Researcher: The site on this H-type lectin domain-containing protein from Streptomyces sp. NA04227 mixes hydrophobic strands with loops rich in polar groups. How does a two-helix minibinder cover the first while satisfying the second?

The target is: MADIRTVHGRVKADGSKANDKQHGFSVEKTATGTYKISFDDPFTIEPSVVATVYGTNADGSSQNTVHNAVVEDVGRSDVRIITGDYYGAKADRAFSFIAISGTYSRTPGPDGPV

The starting binder is: HESYLLSSEELNEAIALTREMKQMVISKLEAAEEKLAKHSSKHIEKEIANFWRQIDQLDAILDILYEERRQQ

The two are predicted to dock like this:
Amino acid sequence: MADIRTVHGRVKADGSKANDKQHGFSVEKTATGTYKISFDDPFTIEPSVVATVYGTNADGSSQNTVHNAVVEDVGRSDVRIITGDYYGAKADRAFSFIAISGTYSRTPGPDGPV
Amino acid sequence: HESYLLSSEELNEAIALTREMKQMVISKLEAAEEKLAKHSSKHIEKEIANFWRQIDQLDAILDILYEERRQQ
Repeated sequence: MADIRTVHGRVKADGSKANDKQHGFSVEKTATGTYKISFDDPFTIEPSVVATVYGTNADGSSQNTVHNAVVEDVGRSDVRIITGDYYGAKADRAFSFIAISGTYSRTPGPDGPV
Repeated sequence: HESYLLSSEELNEAIALTREMKQMVISKLEAAEEKLAKHSSKHIEKEIANFWRQIDQLDAILDILYEERRQQ
């Protein structure tokens, strides 16, 4: 039904989008390992956001478990993603994310979809 | 009733990305569990708990996305 909205994508380590087909968000790298994702349209309620470090094929299977993304300051309009290295220090890393609301706000008005 | 917010292409992309993210977290979880079996570490235990939480979140997201696709 029409109450679901997602914003999702992949972000390169330098803060640019992985490709130009990704819609609904913008990204700014604000510091080492720190990225602000801004949603083009705010969610009606704070979304659920998950982020994972997007590794190469070797990195994806590595034993380095401290390479992860931390999701902070989730809001209806933006979210902060923190990435780090093997030792837990902030470091620029590519990552994937998805933000989703099960109660997305676009409700057809009294006229509804025709 | 079609969901106007997610085209078929966007929905499939979201599903594919979410599945890829889950596979990545599972790989990290397996590596962390292997390390923990070799010696005790509170840091690794905390990471394992976080990976399980992420898997649960990704599974909840997949459930939502699969249901949406079934309705299209």

Modeller: Binder Met21 and Ile61 lie against the strands around target Val50 and Ile98, while binder Glu47 and Gln54 hydrogen-bond nearby. These structures and all outcomes come from computation, not from an assay.

Researcher: What does Phe51→Tyr do in the binder's second helix?

Modeller: Predicted affinity is lower, so the starting design remains the running best. Phe51 rests on target Thr65, whereas tyrosine only grazes target Asn68. The pose shifts and binder Gln54 loses its hydrogen bond to the backbone of target Ala51, suggesting that the added hydroxyl is hard to accommodate.

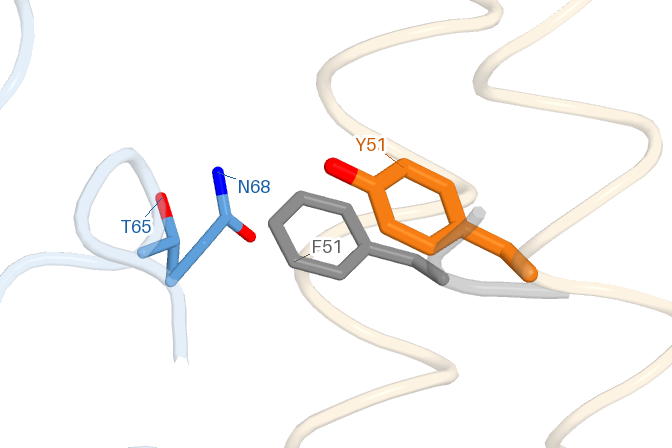
Phe51→Tyr near target Thr65 and Asn68, with the old side chain gray, the new one orange and target residues blue. In every panel, a dashed line is a polar contact in that particular model; the text follows the consensus of the predictions, so the two can differ.

Researcher: And Leu6→Ile + Lys35→Met?

Modeller: This variant outperforms in silico and becomes the running best. Loop residue 6 brushes target Ile4 and Thr6 either way. In the first helix, Lys35 skims target Asn64, Thr65 and Tyr86, and methionine skims Val66 and Tyr86. Such faint contacts neither explain the gain nor single out one substitution.

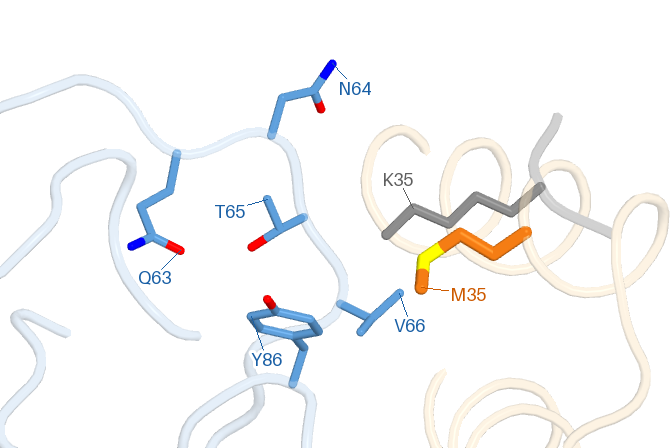
Lys35→Met beside target Asn64, Thr65, Val66 and Tyr86.

Researcher: What about Glu20→Leu, in the first helix?

Modeller: It underperforms in silico and is dropped. Glu20 forms a salt bridge with target Arg10, while leucine finds no lasting contact, and binder Leu17 also leaves that arginine. The charge pair probably secures this edge of the interface.

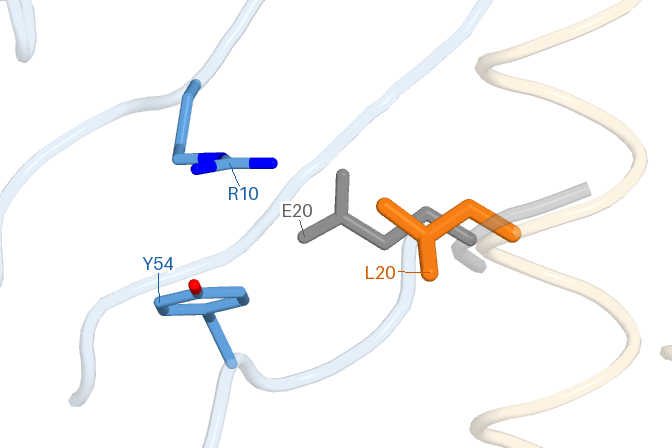
Glu20→Leu with target Arg10 and Tyr54.

Researcher: How does Met21→Ser + Gln57→Tyr fare?

Modeller: Predicted affinity is far lower, and neither is kept. Met21 spreads over target Val50, Ala51, Thr52, Ser96, Phe97 and Ile98; serine offers just a hydrogen bond to Ser96. In the second helix, Tyr57 retains glutamine's contact with target Val50 and hydrogen-bonds to target Ser48. The pose shifts. Lost hydrophobic cover is a likely cause, though the tyrosine may contribute.

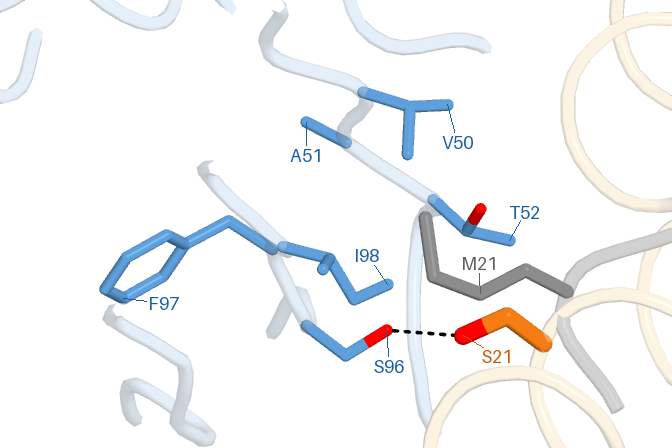
Met21→Ser against target Val50, Thr52, Phe97 and Ile98.

Researcher: What happens with Ala31→Arg, in the first helix?

Modeller: Predicted affinity is about the same, so alanine stays. It lightly touches target Thr65 and Val66, and arginine merely brushes Thr65. Binder Ile44 gains contact with Val66, to no evident benefit.

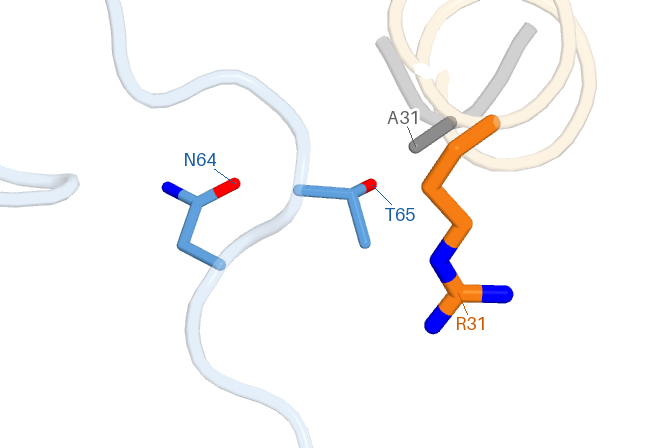
Ala31→Arg near target Asn64 and Thr65.

Researcher: And Ile61→Arg + Leu65→Met, in the second helix?

Modeller: The pair underperforms badly in silico and is discarded. Ile61 sits on target Val50, Ile98 and Ile100, with binder Leu65 also on Ile100. The variant cannot be placed reliably, so its contacts are unknown. Burying a charge among hydrocarbon side chains is plausibly costly, but the arginine is not tested alone.

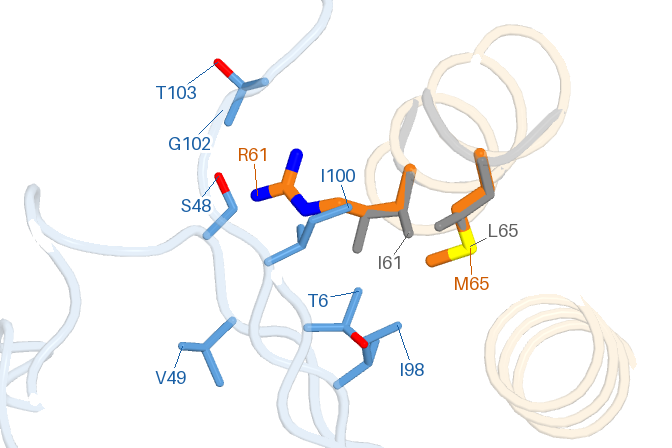
Ile61→Arg + Leu65→Met laid onto the earlier design's pose, near target Ile98 and Ile100.

Researcher: What does Thr18→Val do?

Modeller: Predicted affinity is essentially unchanged, and threonine stays. Replacing the hydroxyl with a methyl firms up this first-helix residue's light contact with target Ile98, apparently too little to matter.

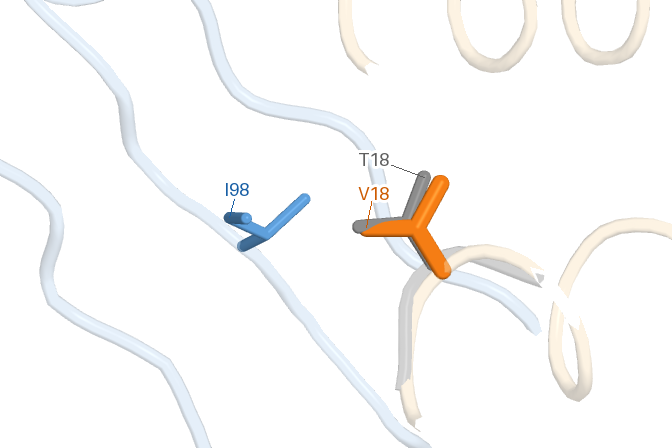
Thr18→Val beside target Ile98.

Researcher: What about Glu47→His, in the second helix?

Modeller: Predicted affinity is higher, making this the running best. Histidine keeps glutamate's hydrogen bond to target Asn68, adds bonds to the backbone of target Asp85 and Tyr86, and lies against Val66, His67 and Tyr86. Binder Ser41 and Asn50 gain hydrogen bonds to target Tyr86 and Asn68, respectively. A ring that can both pack and hydrogen-bond seems well suited to these loops.

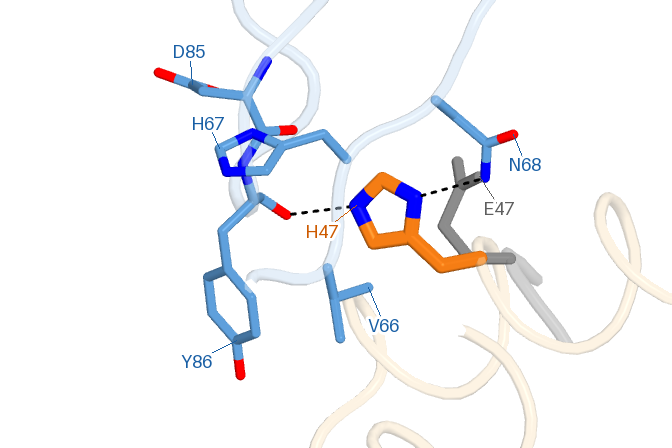
Glu47→His among target Val66, His67, Asn68, Asp85 and Tyr86.

Researcher: And Tyr4→Phe + Leu5→Val, in the binder's opening loop?

Modeller: The variant is level with the running best in silico and is not adopted. Residue 4 goes from grazing target Asp3 to a backbone hydrogen bond with it, which needs no particular side chain. Residue 5 swaps faint contacts with target Ala2 and Asp3 for one with Arg106.

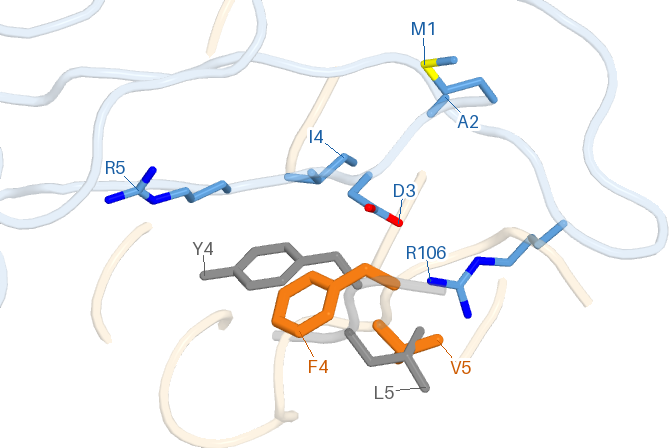
Tyr4→Phe + Leu5→Val near target Ala2, Asp3 and Arg106.

Researcher: How does Glu68→Gln fare, late in the second helix?

Modeller: Predicted affinity holds about steady, so glutamate remains. Both side chains rest on target Ile4, which suggests that this contact does not depend on charge.

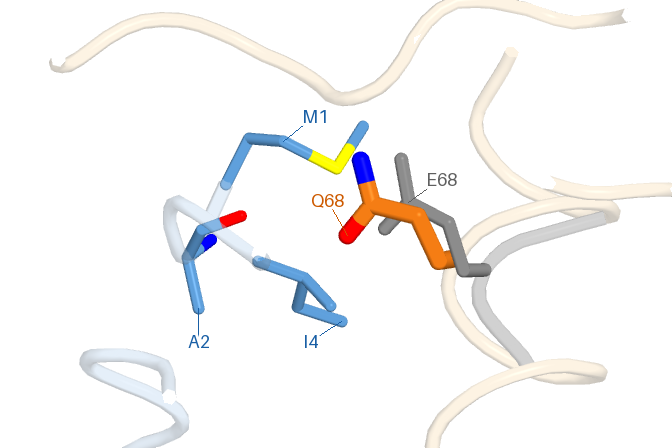
Glu68→Gln beside target Met1, Ala2 and Ile4.

Researcher: What happens with His43→Met + His47→Met?

Modeller: Predicted affinity is lower, and both histidines stay. His43, early in the second helix, lies on target Tyr86 and Tyr87, which methionine hardly reaches. Met47 retains only target Val66 and loses the histidine's hydrogen bonds. Flexible nonpolar chains seem poor replacements for these rings, although their separate effects are unknown.

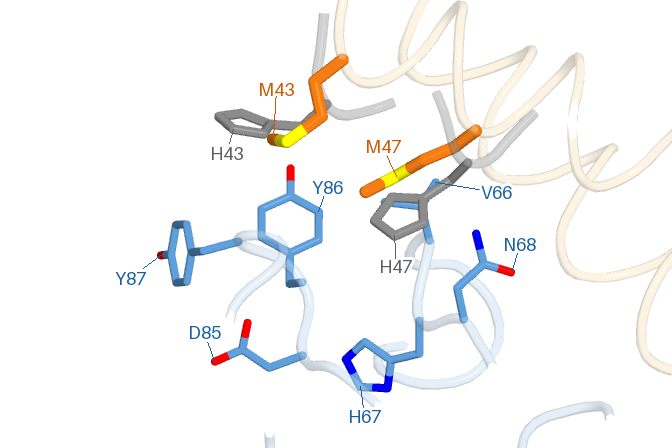
His43→Met + His47→Met near target Val66, Asn68, Tyr86 and Tyr87.

Researcher: And Gln54→Phe + Gln71→Phe?

Modeller: In silico it underperforms by a wide margin and is dropped. Gln54, midway along the second helix, hydrogen-bonds to target Asn68 and the backbone of Ala51 and Ala69. Phenylalanine cannot make those bonds and only skims the same residues. Residue 71 has no stable contact in either form, so position 54 is the likelier cause.

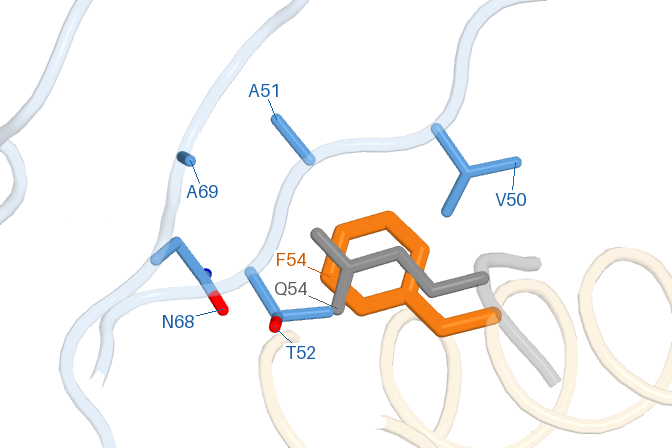
Gln54→Phe facing target Ala51, Asn68 and Ala69.

Researcher: What about Ile6→Leu + His47→Asn?

Modeller: Predicted affinity is lower, leaving the running best as it is. Leu6 sits more firmly than isoleucine, on target Ile4 and Arg5. Asn47 hydrogen-bonds to target Asn68 and the Val66 backbone but misses Asp85 and Tyr86, and binder Ser41 and His43 also lose their hold on Tyr86. Polarity alone may not replace histidine's reach, though the Leu6 change clouds that reading.

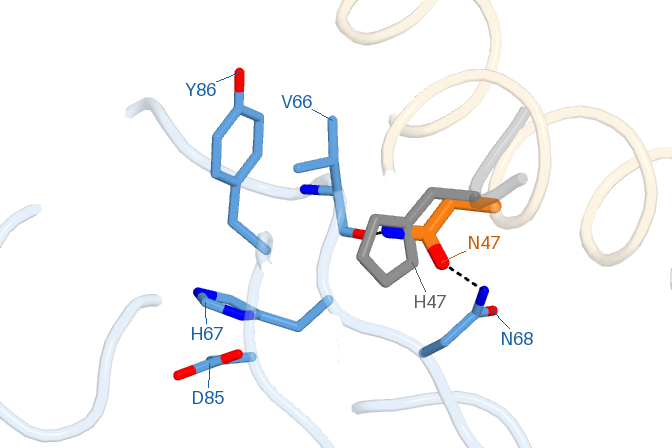
His47→Asn with target Val66, Asn68, Asp85 and Tyr86.

Researcher: What does Glu10→Pro + Ala31→Arg do?

Modeller: Predicted affinity shows no clear change, and neither is kept. Residue 10, in the first helix, just brushes target His8 either way. Residue 31 trades contact with target Asn64 for Val66, again without a hydrogen bond.

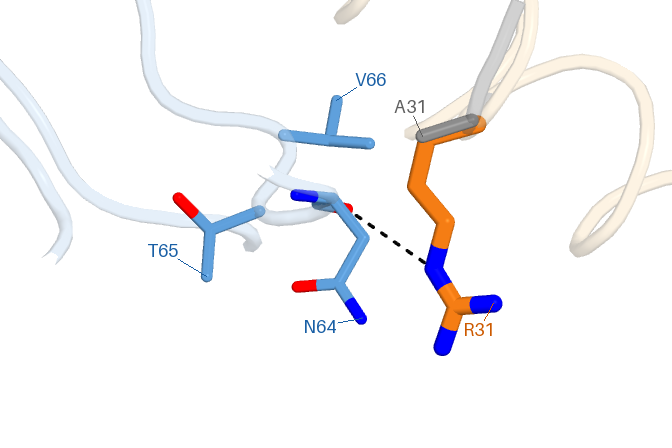
Ala31→Arg near target Asn64, Thr65 and Val66.

Researcher: And Tyr4→Glu + Glu10→Leu?

Modeller: It ties with the running best in silico and is set aside. Glu4, like tyrosine, has only glancing contacts around target Asp3. Leu10 settles onto target His8, while binder His43 slips off target Tyr86. Positions 4 and 10 appear tolerant of varied chemistry.

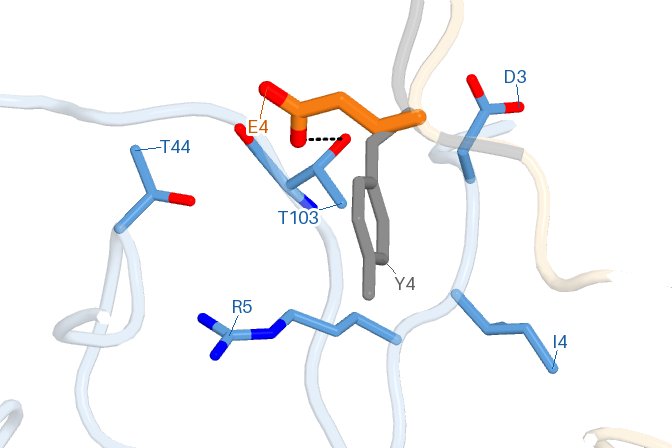
Tyr4→Glu near target Asp3, Ile4 and Arg5.

Researcher: How does Leu17→Ala + Phe51→Val fare?

Modeller: Predicted affinity is much lower, so both are rejected. Leu17, in the first helix, spans target His8, Gly9 and Arg10, but alanine reaches only His8. Phe51 now covers target Val66 and Asn68, whereas valine holds no contact. The pose shifts, probably because both helices lose bulk, and the cost cannot be apportioned.

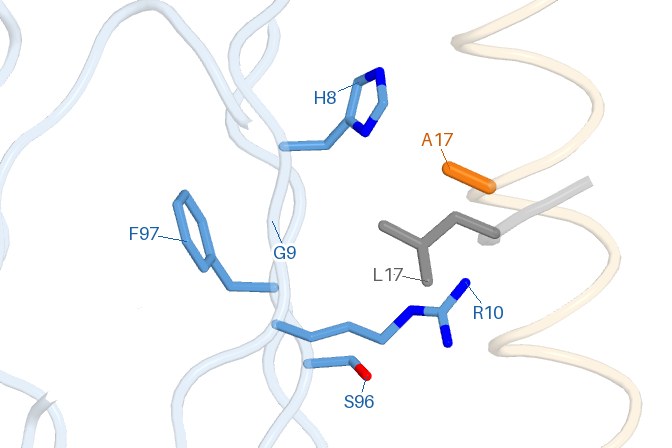
Leu17→Ala over target His8, Gly9 and Arg10.

Researcher: What happens with Gln54→Ser?

Modeller: It underperforms in silico, and glutamine stays. Serine loses the hydrogen bonds to target Ala51, Asn68 and Ala69, and binder Asn50 lets go of Asn68 too. Taken with the phenylalanine variant, this suggests that the position needs both length and polarity.

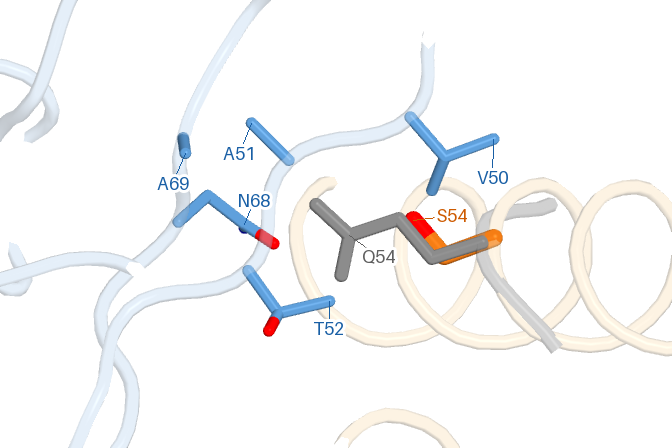
Gln54→Ser facing target Ala51, Asn68 and Ala69.

Researcher: And Glu10→Ser + Ala31→Leu?

Modeller: Predicted affinity is comparable, and the running best stands. Ser10 remains peripheral, near target Thr6 and His8. Leu31 extends alanine's contact from target Asn64 to Thr65 and Val66, but binder Ala32 leaves Val66 and binder His47 leaves target His67. The gains and losses may cancel.

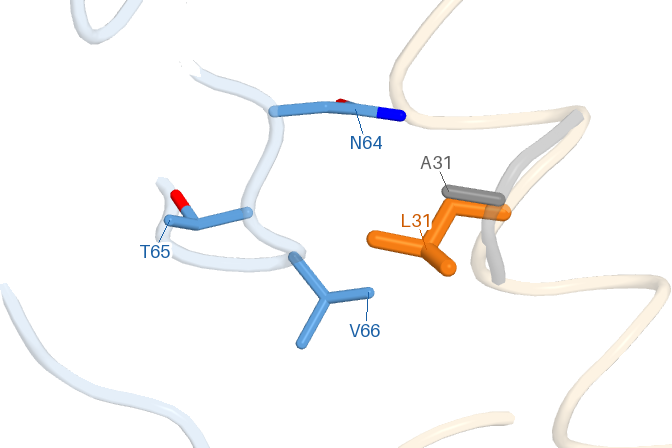
Ala31→Leu against target Asn64, Thr65 and Val66.

Researcher: What about Lys28→Leu + Ala31→Arg, in the first helix?

Modeller: The pair outperforms in silico and becomes the running best. Lys28 lies on target Val53 and hydrogen-bonds to the Thr65 backbone; leucine instead rests on target Thr56 and His67. Arg31 goes beyond alanine's contact with target Asn64, reaching Val66 and hydrogen-bonding to Thr56 and the Thr65 backbone. Arginine brings no gain in the variants that keep Lys28, so removing the neighboring positive charge may let it settle. Leucine might also help by itself, which is untested.

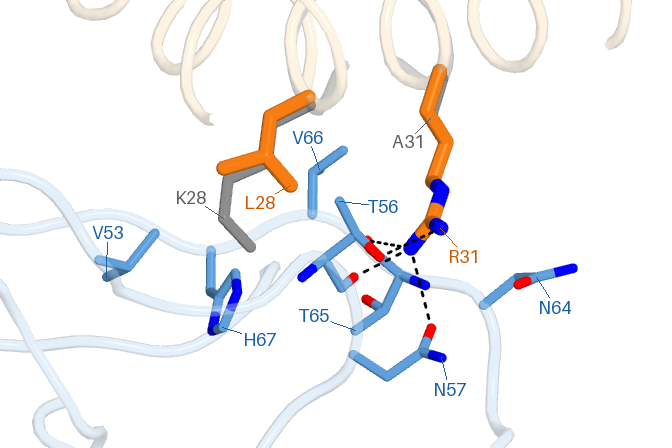
Lys28→Leu + Ala31→Arg among target Thr56, Asn64, Thr65, Val66 and His67.

Researcher: Which design is best overall?

Modeller: That last variant, which carries Leu6→Ile + Lys28→Leu + Ala31→Arg + Lys35→Met + Glu47→His. Its predicted affinity is far higher than the starting design's, and its interface is modelled with confidence.

Its sequence is: HESYLISSEELNEAIALTREMKQMVISLLERAEEMLAKHSSKHIEKHIANFWRQIDQLDAILDILYEERRQQ

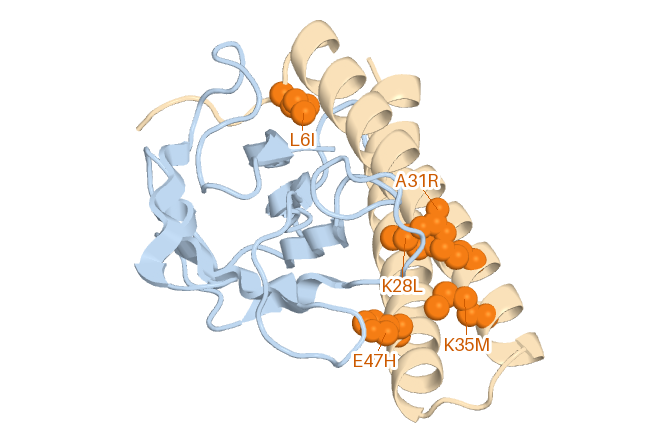
The final complex, with the target pale blue, the binder pale orange and the side chains that differ from the start as orange spheres.

Researcher: So what does this target want from a binder?

Modeller: The predictions favor substantial hydrophobic side chains over the strands: binder Met21 and Ile61 around target Val50 and Ile98, and binder Leu17 along target His8 to Arg10, with binder Phe51 on target Val66 and Asn68. Much of that evidence comes from paired substitutions. Single substitutions support an acid at binder position 20 for target Arg10, a long polar side chain at 54 for target Asn68 and the nearby backbone, and histidine at 47 to reach target Tyr86. Binder His43 on the target's loop tyrosines also looks useful, as does Leu28 together with Arg31 near target Thr56.

The predictions argue against shrinking the hydrophobic anchors, putting charge at 61, adding a hydroxyl at 51, or making 20, 47 or 54 nonpolar. The changes tried at binder positions 4, 5, 10, 18 and 68 make little computed difference.